A minibinder against an Mss4-like protein

The target is an Mss4-like protein from Dothideomycetes.

Target sequence: MATASPPRASPTPASTSAAPAETPVYTYHCVCTQLLFATTTPLSSLPRRGASNPDTTPLDRAYILPLPTRPPEEDDEDRHYALLLHVQPDRDRKPRIVQREDGLEKRYPQRCARCRCAVGYHLDWSHWGSEGEGKSGARGDVAYLLEGAVVGTEEMKRGEGGDTGAGR

Starting binder sequence: SEEENREIDRRAAEIEREIDRLEREQIKDRYGPIIREGRRVVANARLLIRAIRQNRGGGFLLQVRRELLRDLERLLRRLRRLLAQ

Computed backbone of the complex, before any changes:
Amino acid sequence: MATASPPRASPTPASTSAAPAETPVYTYHCVCTQLLFATTTPLSSLPRRGASNPDTTPLDRAYILPLPTRPPEEDDEDRHYALLLHVQPDRDRKPRIVQREDGLEKRYPQRCARCRCAVGYHLDWSHWGSEGEGKSGARGDVAYLLEGAVVGTEEMKRGEGGDTGAGR
Amino acid sequence: SEEENREIDRRAAEIEREIDRLEREQIKDRYGPIIREGRRVVANARLLIRAIRQNRGGGFLLQVRRELLRDLERLLRRLRRLLAQ
């Protein structure tokens, strides 16, 4: 009963339809329509805060978006990559304190550059014990995106075209 | 246009060459931050151009493309200045 993998190697020809040689890129917007970020991993595939322990679910169930500091070209074409475009910190740059069940949490809000609505946040390095050794301030290689604050380009187009949207 | 996409590809390639040269010719620790920034900027440019070619983002990405070209040219000038020292 070895951990048998799925059947190997189907003799089926590889490309039934042209799988693009290039990794798909997804784009996301503020509710005000400003383009905010692009990513190779859609939001629906990202982990959420608290997903591994529902009893300690954070208040916001934010999407966890890695922002790698190293480019994917040196390693693997399939590696996740993402970037923020028109997202800015608060003008005063102060962390905000949010109370959680296990203590206080420092957040650095991230806002739409156009309408200034909060769209996400970074956490302070202090929330990563040994992993944050020697580091301080906002951890900028991960963004937490607020549920309901951003919308994918395709979803935005459906809303524009449909007026009332629902129905399907 | 696709001509603009190709121009961004060319600028990204130029930056990558200057970064490779800087990394080869300079003490890595001293120029580490700008090398990392440059590689990130190249990766960002390539992701955005891929998104544009995939017809994602519509007109919003076209505005970003114009901003990107200016940023790439600015970075390229910075790198060439450093290499001239």

All structures and binding effects described here come from computed models of the complex, and none has been measured.

The first mutant carries N44T, in helix 2 of the binder, and the calculation strongly disfavors it relative to the starting design. The asparagine makes a hydrogen bond to target Y81 and rests against target L83. Threonine does neither and touches target L85 instead. It too can form hydrogen bonds, but it is shorter and branches close to the backbone, so its hydroxyl probably cannot reach the tyrosine. The starting design remains the running best.

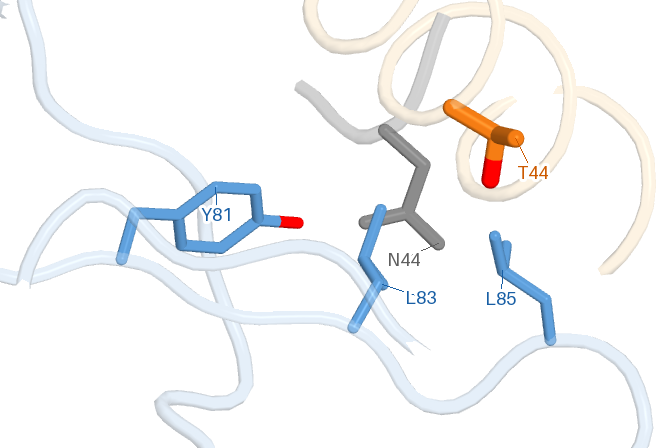
Binder N44T with target Y81, L83 and L85; in the close-ups the old side chain is gray, the new one orange and the target's residues blue. Here and below, any dashes link polar atoms that lie close in one sampled model; the description keeps to bonds found in a majority of the models.

R40Q, one turn earlier in the same helix, is neither favored nor disfavored. The arginine only grazes target T69 and Y81, whereas glutamine lies against T69 and forms a hydrogen bond to the backbone of target P68. A new hydrogen bond need not be a net gain, and this one may simply replace a bond to water. The mutation is not kept.

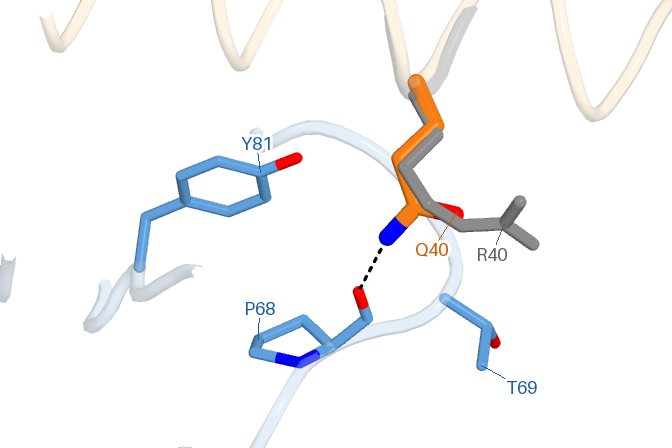
Binder R40Q with target P68, T69 and Y81.

A43K, also in helix 2, is strongly disfavored by the calculation. The alanine's methyl group sits against the rings of target P71 and Y81. With lysine, the binder cannot be placed reliably on the target, so there are no new contacts to read. A long, charged side chain is presumably hard to accommodate in a small, mostly nonpolar space.

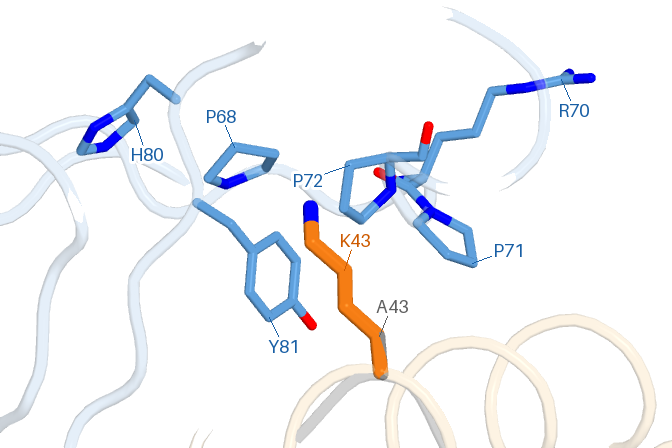
Binder A43K, laid onto the earlier design's pose, among target residues including P71, P72 and Y81.

The mutant Q54L, at the far end of helix 2, is disfavored. The glutamine forms hydrogen bonds to the backbone of target T23 and V25 and leans on P24 between them. Leucine is similar in size but has no polar group, and it keeps only a faint contact with V25. This stretch of target loop appears to need a partner for its backbone, which a hydrocarbon side chain cannot supply.

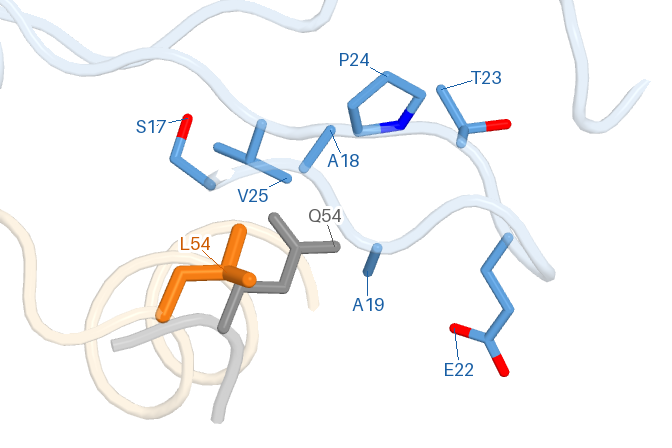
Binder Q54L beside target residues including T23, P24 and V25.

A43V puts a small, branched side chain in helix 2, and the calculation disfavors it. Valine meets target P71 and Y81 as alanine does, but nearby contacts lapse, including those of binder L47 with target A38 and binder L48 with target L83. The added bulk may hold the helix a little off the surface, and valine is also less suited to a helix than alanine is.

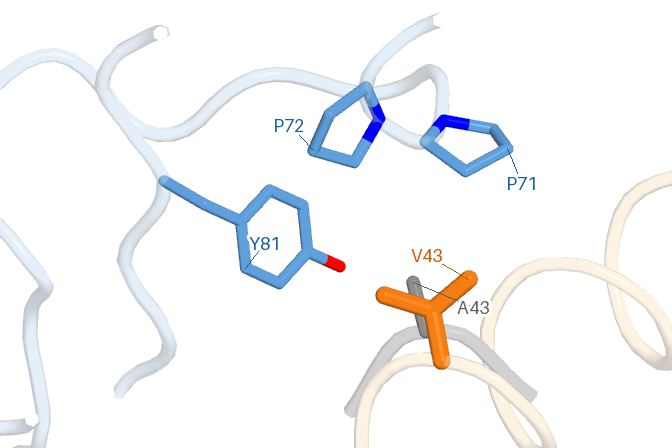
Binder A43V with target P71, P72 and Y81.

G57Y, in the binder loop between helices 2 and 3, is disfavored. The glycine lies at the fringe of target T27 and T153. Tyrosine reaches target T153 and K157, while binder R39 loses target P71 and binder R50 loses target E22. One reading is that making room for the ring disturbs the seating of helix 2, at a cost that the new contacts do not repay.

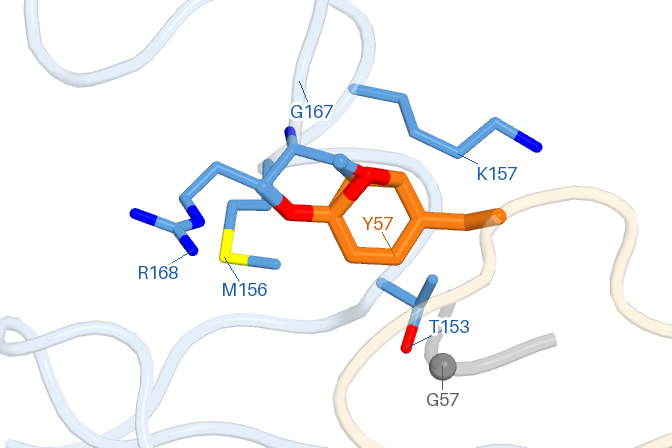
Binder G57Y near target T153, M156 and K157, with the old binder laid onto the new pose.

G57T, at the same loop position, makes essentially no difference to the calculation. Threonine firms up the marginal contact with target T27, and binder R39 again parts from target P71. The loop evidently does not require glycine, which suggests that the trouble with tyrosine is its size. The running best is unchanged.

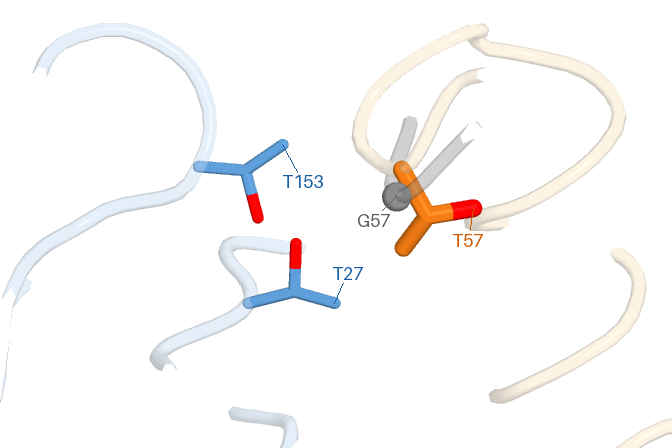
Binder G57T with target T27 and T153.

The next mutation is L47K, in helix 2, and it is heavily disfavored. The leucine sits among target V25, A38, Y81 and L83, a largely hydrophobic patch, and the mutant yields no trustworthy model of the complex. Lysine has a hydrocarbon stem, but it ends in a charge that would probably have to shed its water here without finding a partner.

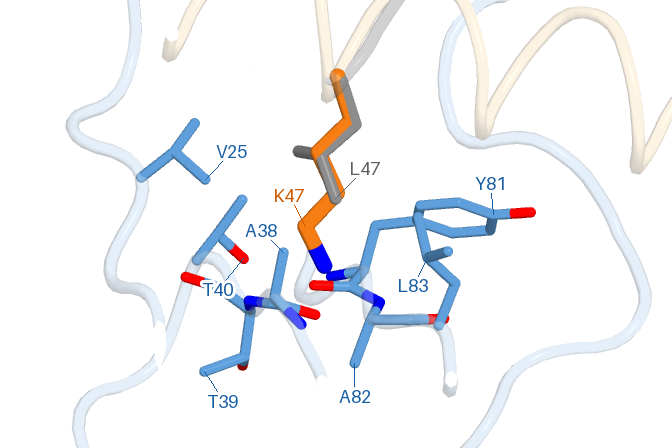
Binder L47K, laid onto the earlier design's pose, with target residues including V25, A38, Y81 and L83.

A43L, a larger nonpolar replacement in helix 2, is disfavored by the calculation. Leucine retains the alanine's contacts with target P71 and Y81 and adds target P72, so touching more of the target is not enough. Lysine, valine and leucine all fall behind alanine, which points to limited room at this position, with charge as a likely further penalty.

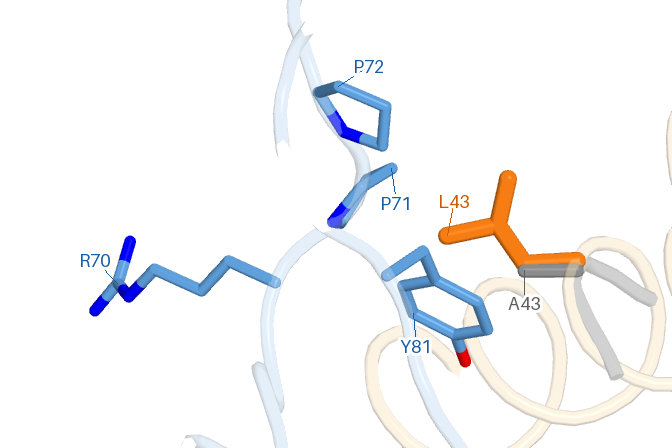
Binder A43L with target R70, P71, P72 and Y81.

L47G removes a helix 2 side chain altogether, and the calculation strongly disfavors it. No dependable arrangement of the two proteins emerges. Glycine leaves nothing to cover target V25, A38, Y81 and L83, and its flexibility may also weaken the helix. Taken with L47K, this suggests that the site needs nonpolar bulk.

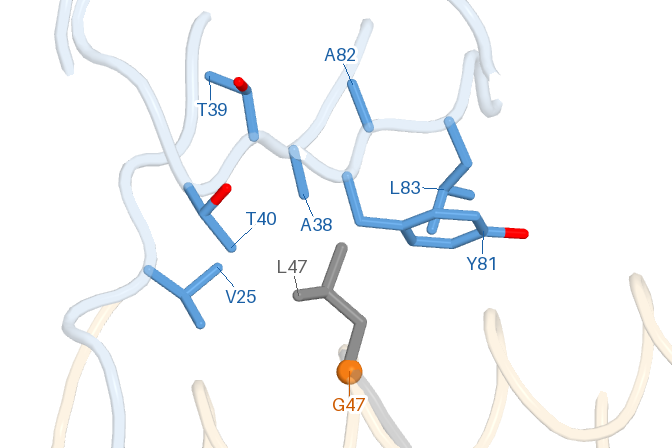
Binder L47G, laid onto the earlier design's pose, near target V25, A38, Y81 and L83.

V64T, in helix 3, is favored by the calculation. The valine only brushes target L35, L85 and H86, while threonine settles against L35. Elsewhere, binder F60 trades target H29 for E160, and binder R39 and L48 lose their contacts with target P71 and L83, respectively. Threonine has nearly the shape of valine, with a hydroxyl in place of a methyl group, and may better suit a partly exposed site, though these mixed changes do not establish the cause. The V64T mutant becomes the running best.

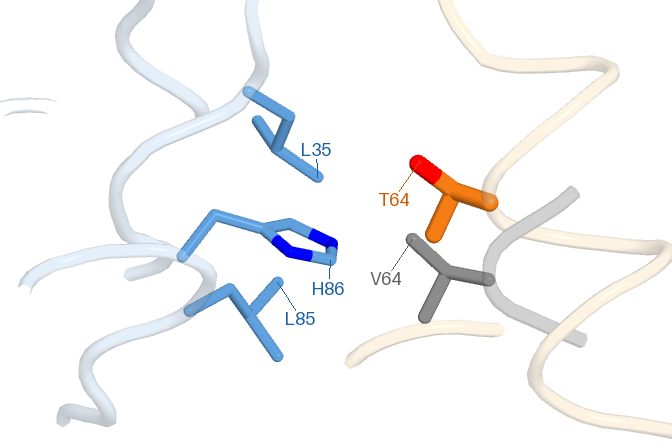
Binder V64T with target L35, L85 and H86.

On this new background, N44D in helix 2 comes out about level with the running best. Aspartate preserves the hydrogen bond to target Y81 and the contact with target L83. Binder R40 also gains hydrogen bonds to the backbone of target P68 and T69, without evident benefit. Aspartate and asparagine share a length and an oxygen that accepts hydrogen bonds, so the contrast with threonine suggests that geometry matters more here than charge. N44 is retained.

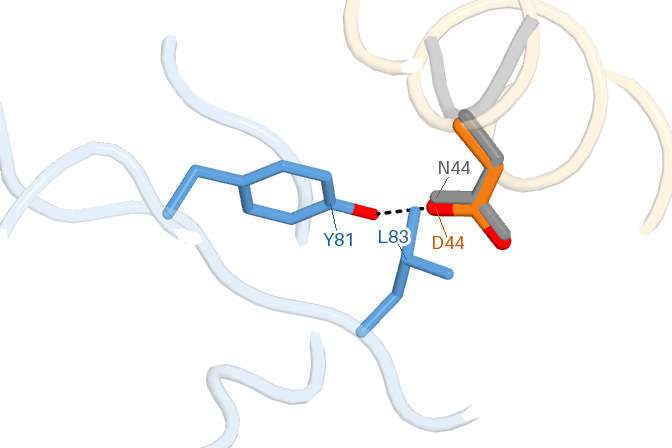
Binder N44D with target Y81 and L83.

The helix 2 mutation R40M is favored. Where arginine merely skims target T69 and Y81, methionine lies along target T69, R70 and P71. Binder L48 also regains target L83, although binder R50 loses target E22. A flexible, uncharged chain plausibly fits the nonpolar surfaces of this proline-rich loop better than arginine does, and the polar glutamine tried earlier brings no such gain. R40M joins V64T in the running best.

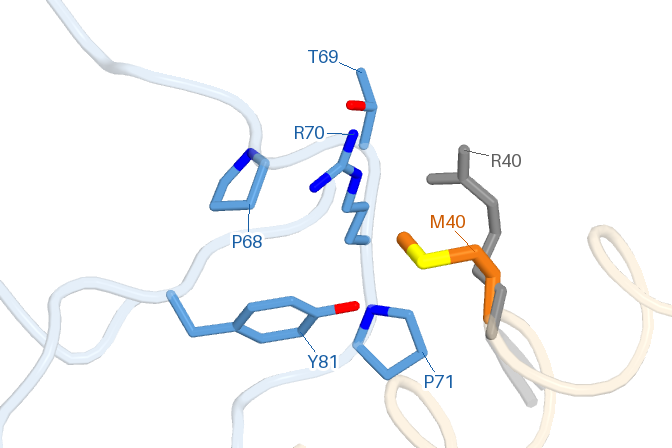
Binder R40M with target P68, T69, R70, P71 and Y81.

L47K is now tried alongside those two mutations, and the calculation strongly disfavors it. The binder is modelled in a different pose, in which the lysine makes no consistent contact with the target. Nothing at this position replaces the leucine's hold on target V25, A38, Y81 and L83, and the gains made elsewhere do not appear to offset the loss.

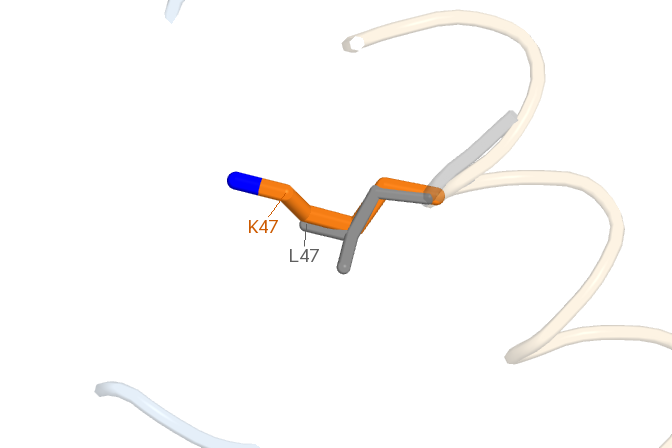
Binder L47K, with the old binder laid onto the new pose and no target residue close enough to be drawn.

M40F brings an aromatic ring into helix 2 and is neutral in the calculation. Phenylalanine keeps the methionine's contacts with target R70 and P71 and exchanges T69 for P68. Binder R36 and R39 move into contact with the same target loop, while binder A43 loses P71. Position 40 seems to accept nonpolar side chains of quite different shapes. Methionine stays in the running best.

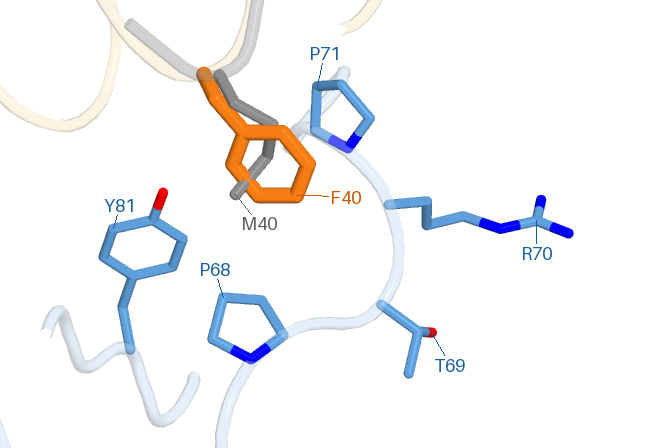
Binder M40F with target P68, T69, R70, P71 and Y81.

I35P, early in helix 2, is favored by the calculation. Neither isoleucine nor proline has a lasting contact with the target, and the differences appear farther along the binder. R50 regains target E22 and forms a hydrogen bond to target T23, and binder R53 makes a salt bridge with E22. In exchange, binder L47, R56 and L61 lose contacts with target L83, K157 and L35, respectively. Proline restricts the backbone and is usually better tolerated near the start of a helix than in its middle. It may alter how helix 2 meets the target, but the contacts do not show how. I35P is carried forward.

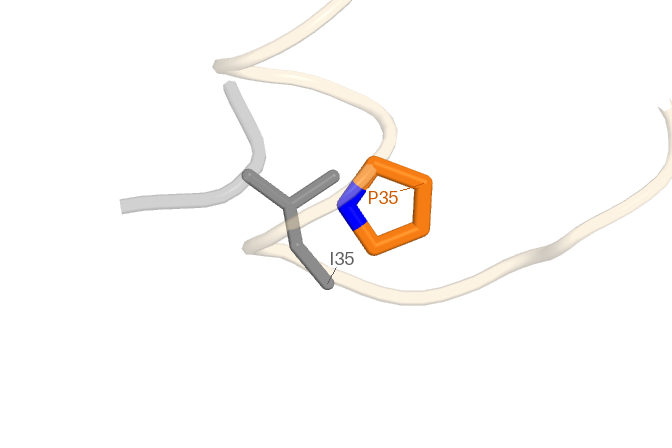
Binder I35P, with no target residue near enough to be drawn.

N44D is made again, this time with P35 and M40 in place, and is neither favored nor disfavored. Like asparagine, aspartate bonds to target Y81 and touches target L83. The same result on two backgrounds supports the view that these side chains are nearly interchangeable here. The running best keeps its asparagine.

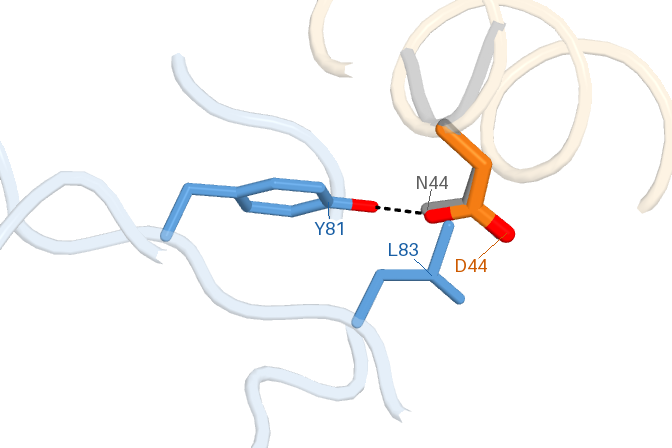
Binder N44D beside target Y81 and L83.

The mutant R74V, in helix 3, leaves the calculated outcome about where it was. The arginine has only a glancing contact with target L85, and the shorter valine has no persistent partner. The position probably lies too far toward the edge of the interface for this exchange to matter, and the mutation is set aside.

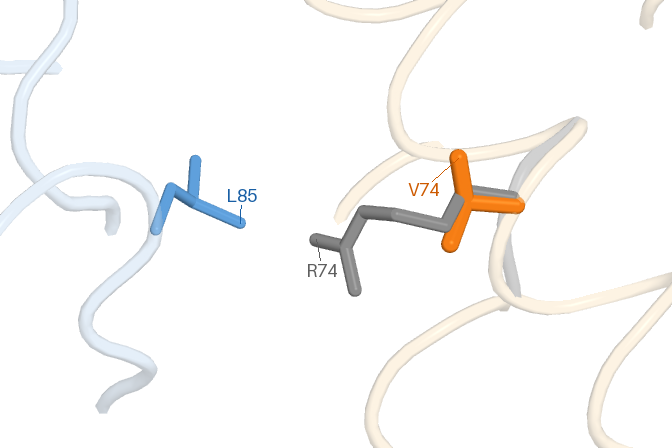
Binder R74V with target L85.

The best design overall combines I35P, R40M and V64T. The calculation strongly favors it over the starting design, and its interface is predicted with confidence.

Final binder sequence: SEEENREIDRRAAEIEREIDRLEREQIKDRYGPIPREGRMVVANARLLIRAIRQNRGGGFLLQTRRELLRDLERLLRRLRRLLAQ

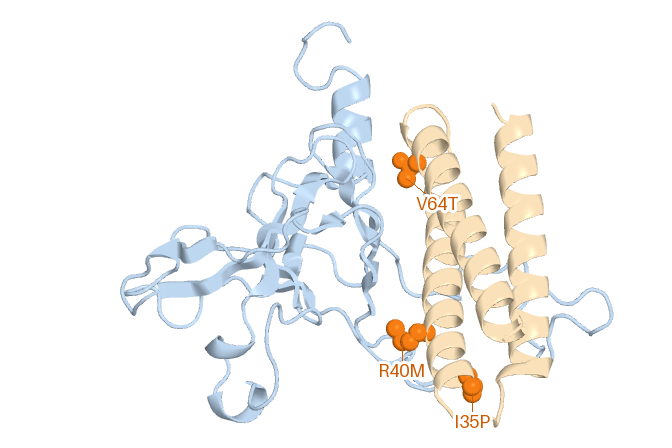
The whole final complex, with the target in pale blue, the binder in pale orange and the side chains that differ from the start as orange spheres.

Against this target, the predictions favor a binder whose helix 2 presents a closely fitted, mostly nonpolar face. Leucine at binder position 47 covers target V25, A38 and Y81, supported by binder L48 and A51. Position 43 does best with the small alanine against target P71 and Y81, while position 40 benefits from a larger nonpolar side chain, methionine or phenylalanine, along the target loop around R70 and P71.

The favored polar contacts depend on reach and geometry. Asparagine or aspartate at binder position 44 meets target Y81, and glutamine at position 54 engages the backbone of target T23 and V25. In the final model, binder R50 and R53 add contacts with target E22, although neither is tested by mutation. Proline is favored at position 35, apparently through an indirect effect.

On helix 3, threonine is preferred to valine at position 64. Its partners are less certain, since it touches target L35 when first introduced but target H29 and T153 in the final model. There, binder F60 lies against target H29, T33, T153 and M156, binder E67 and L68 cover target L35, and binder D71 bonds to target H86, all at positions left unmutated.

The changes to avoid, according to the predictions, are a charge or a missing side chain at binder position 47, added bulk at 43, a short branched residue at 44, loss of the hydrogen-bonding group at 54 and a large ring at 57. Extra contacts alone are a poor guide to predicted binding, which seems to depend more on whether each side chain matches the space and polarity of its site.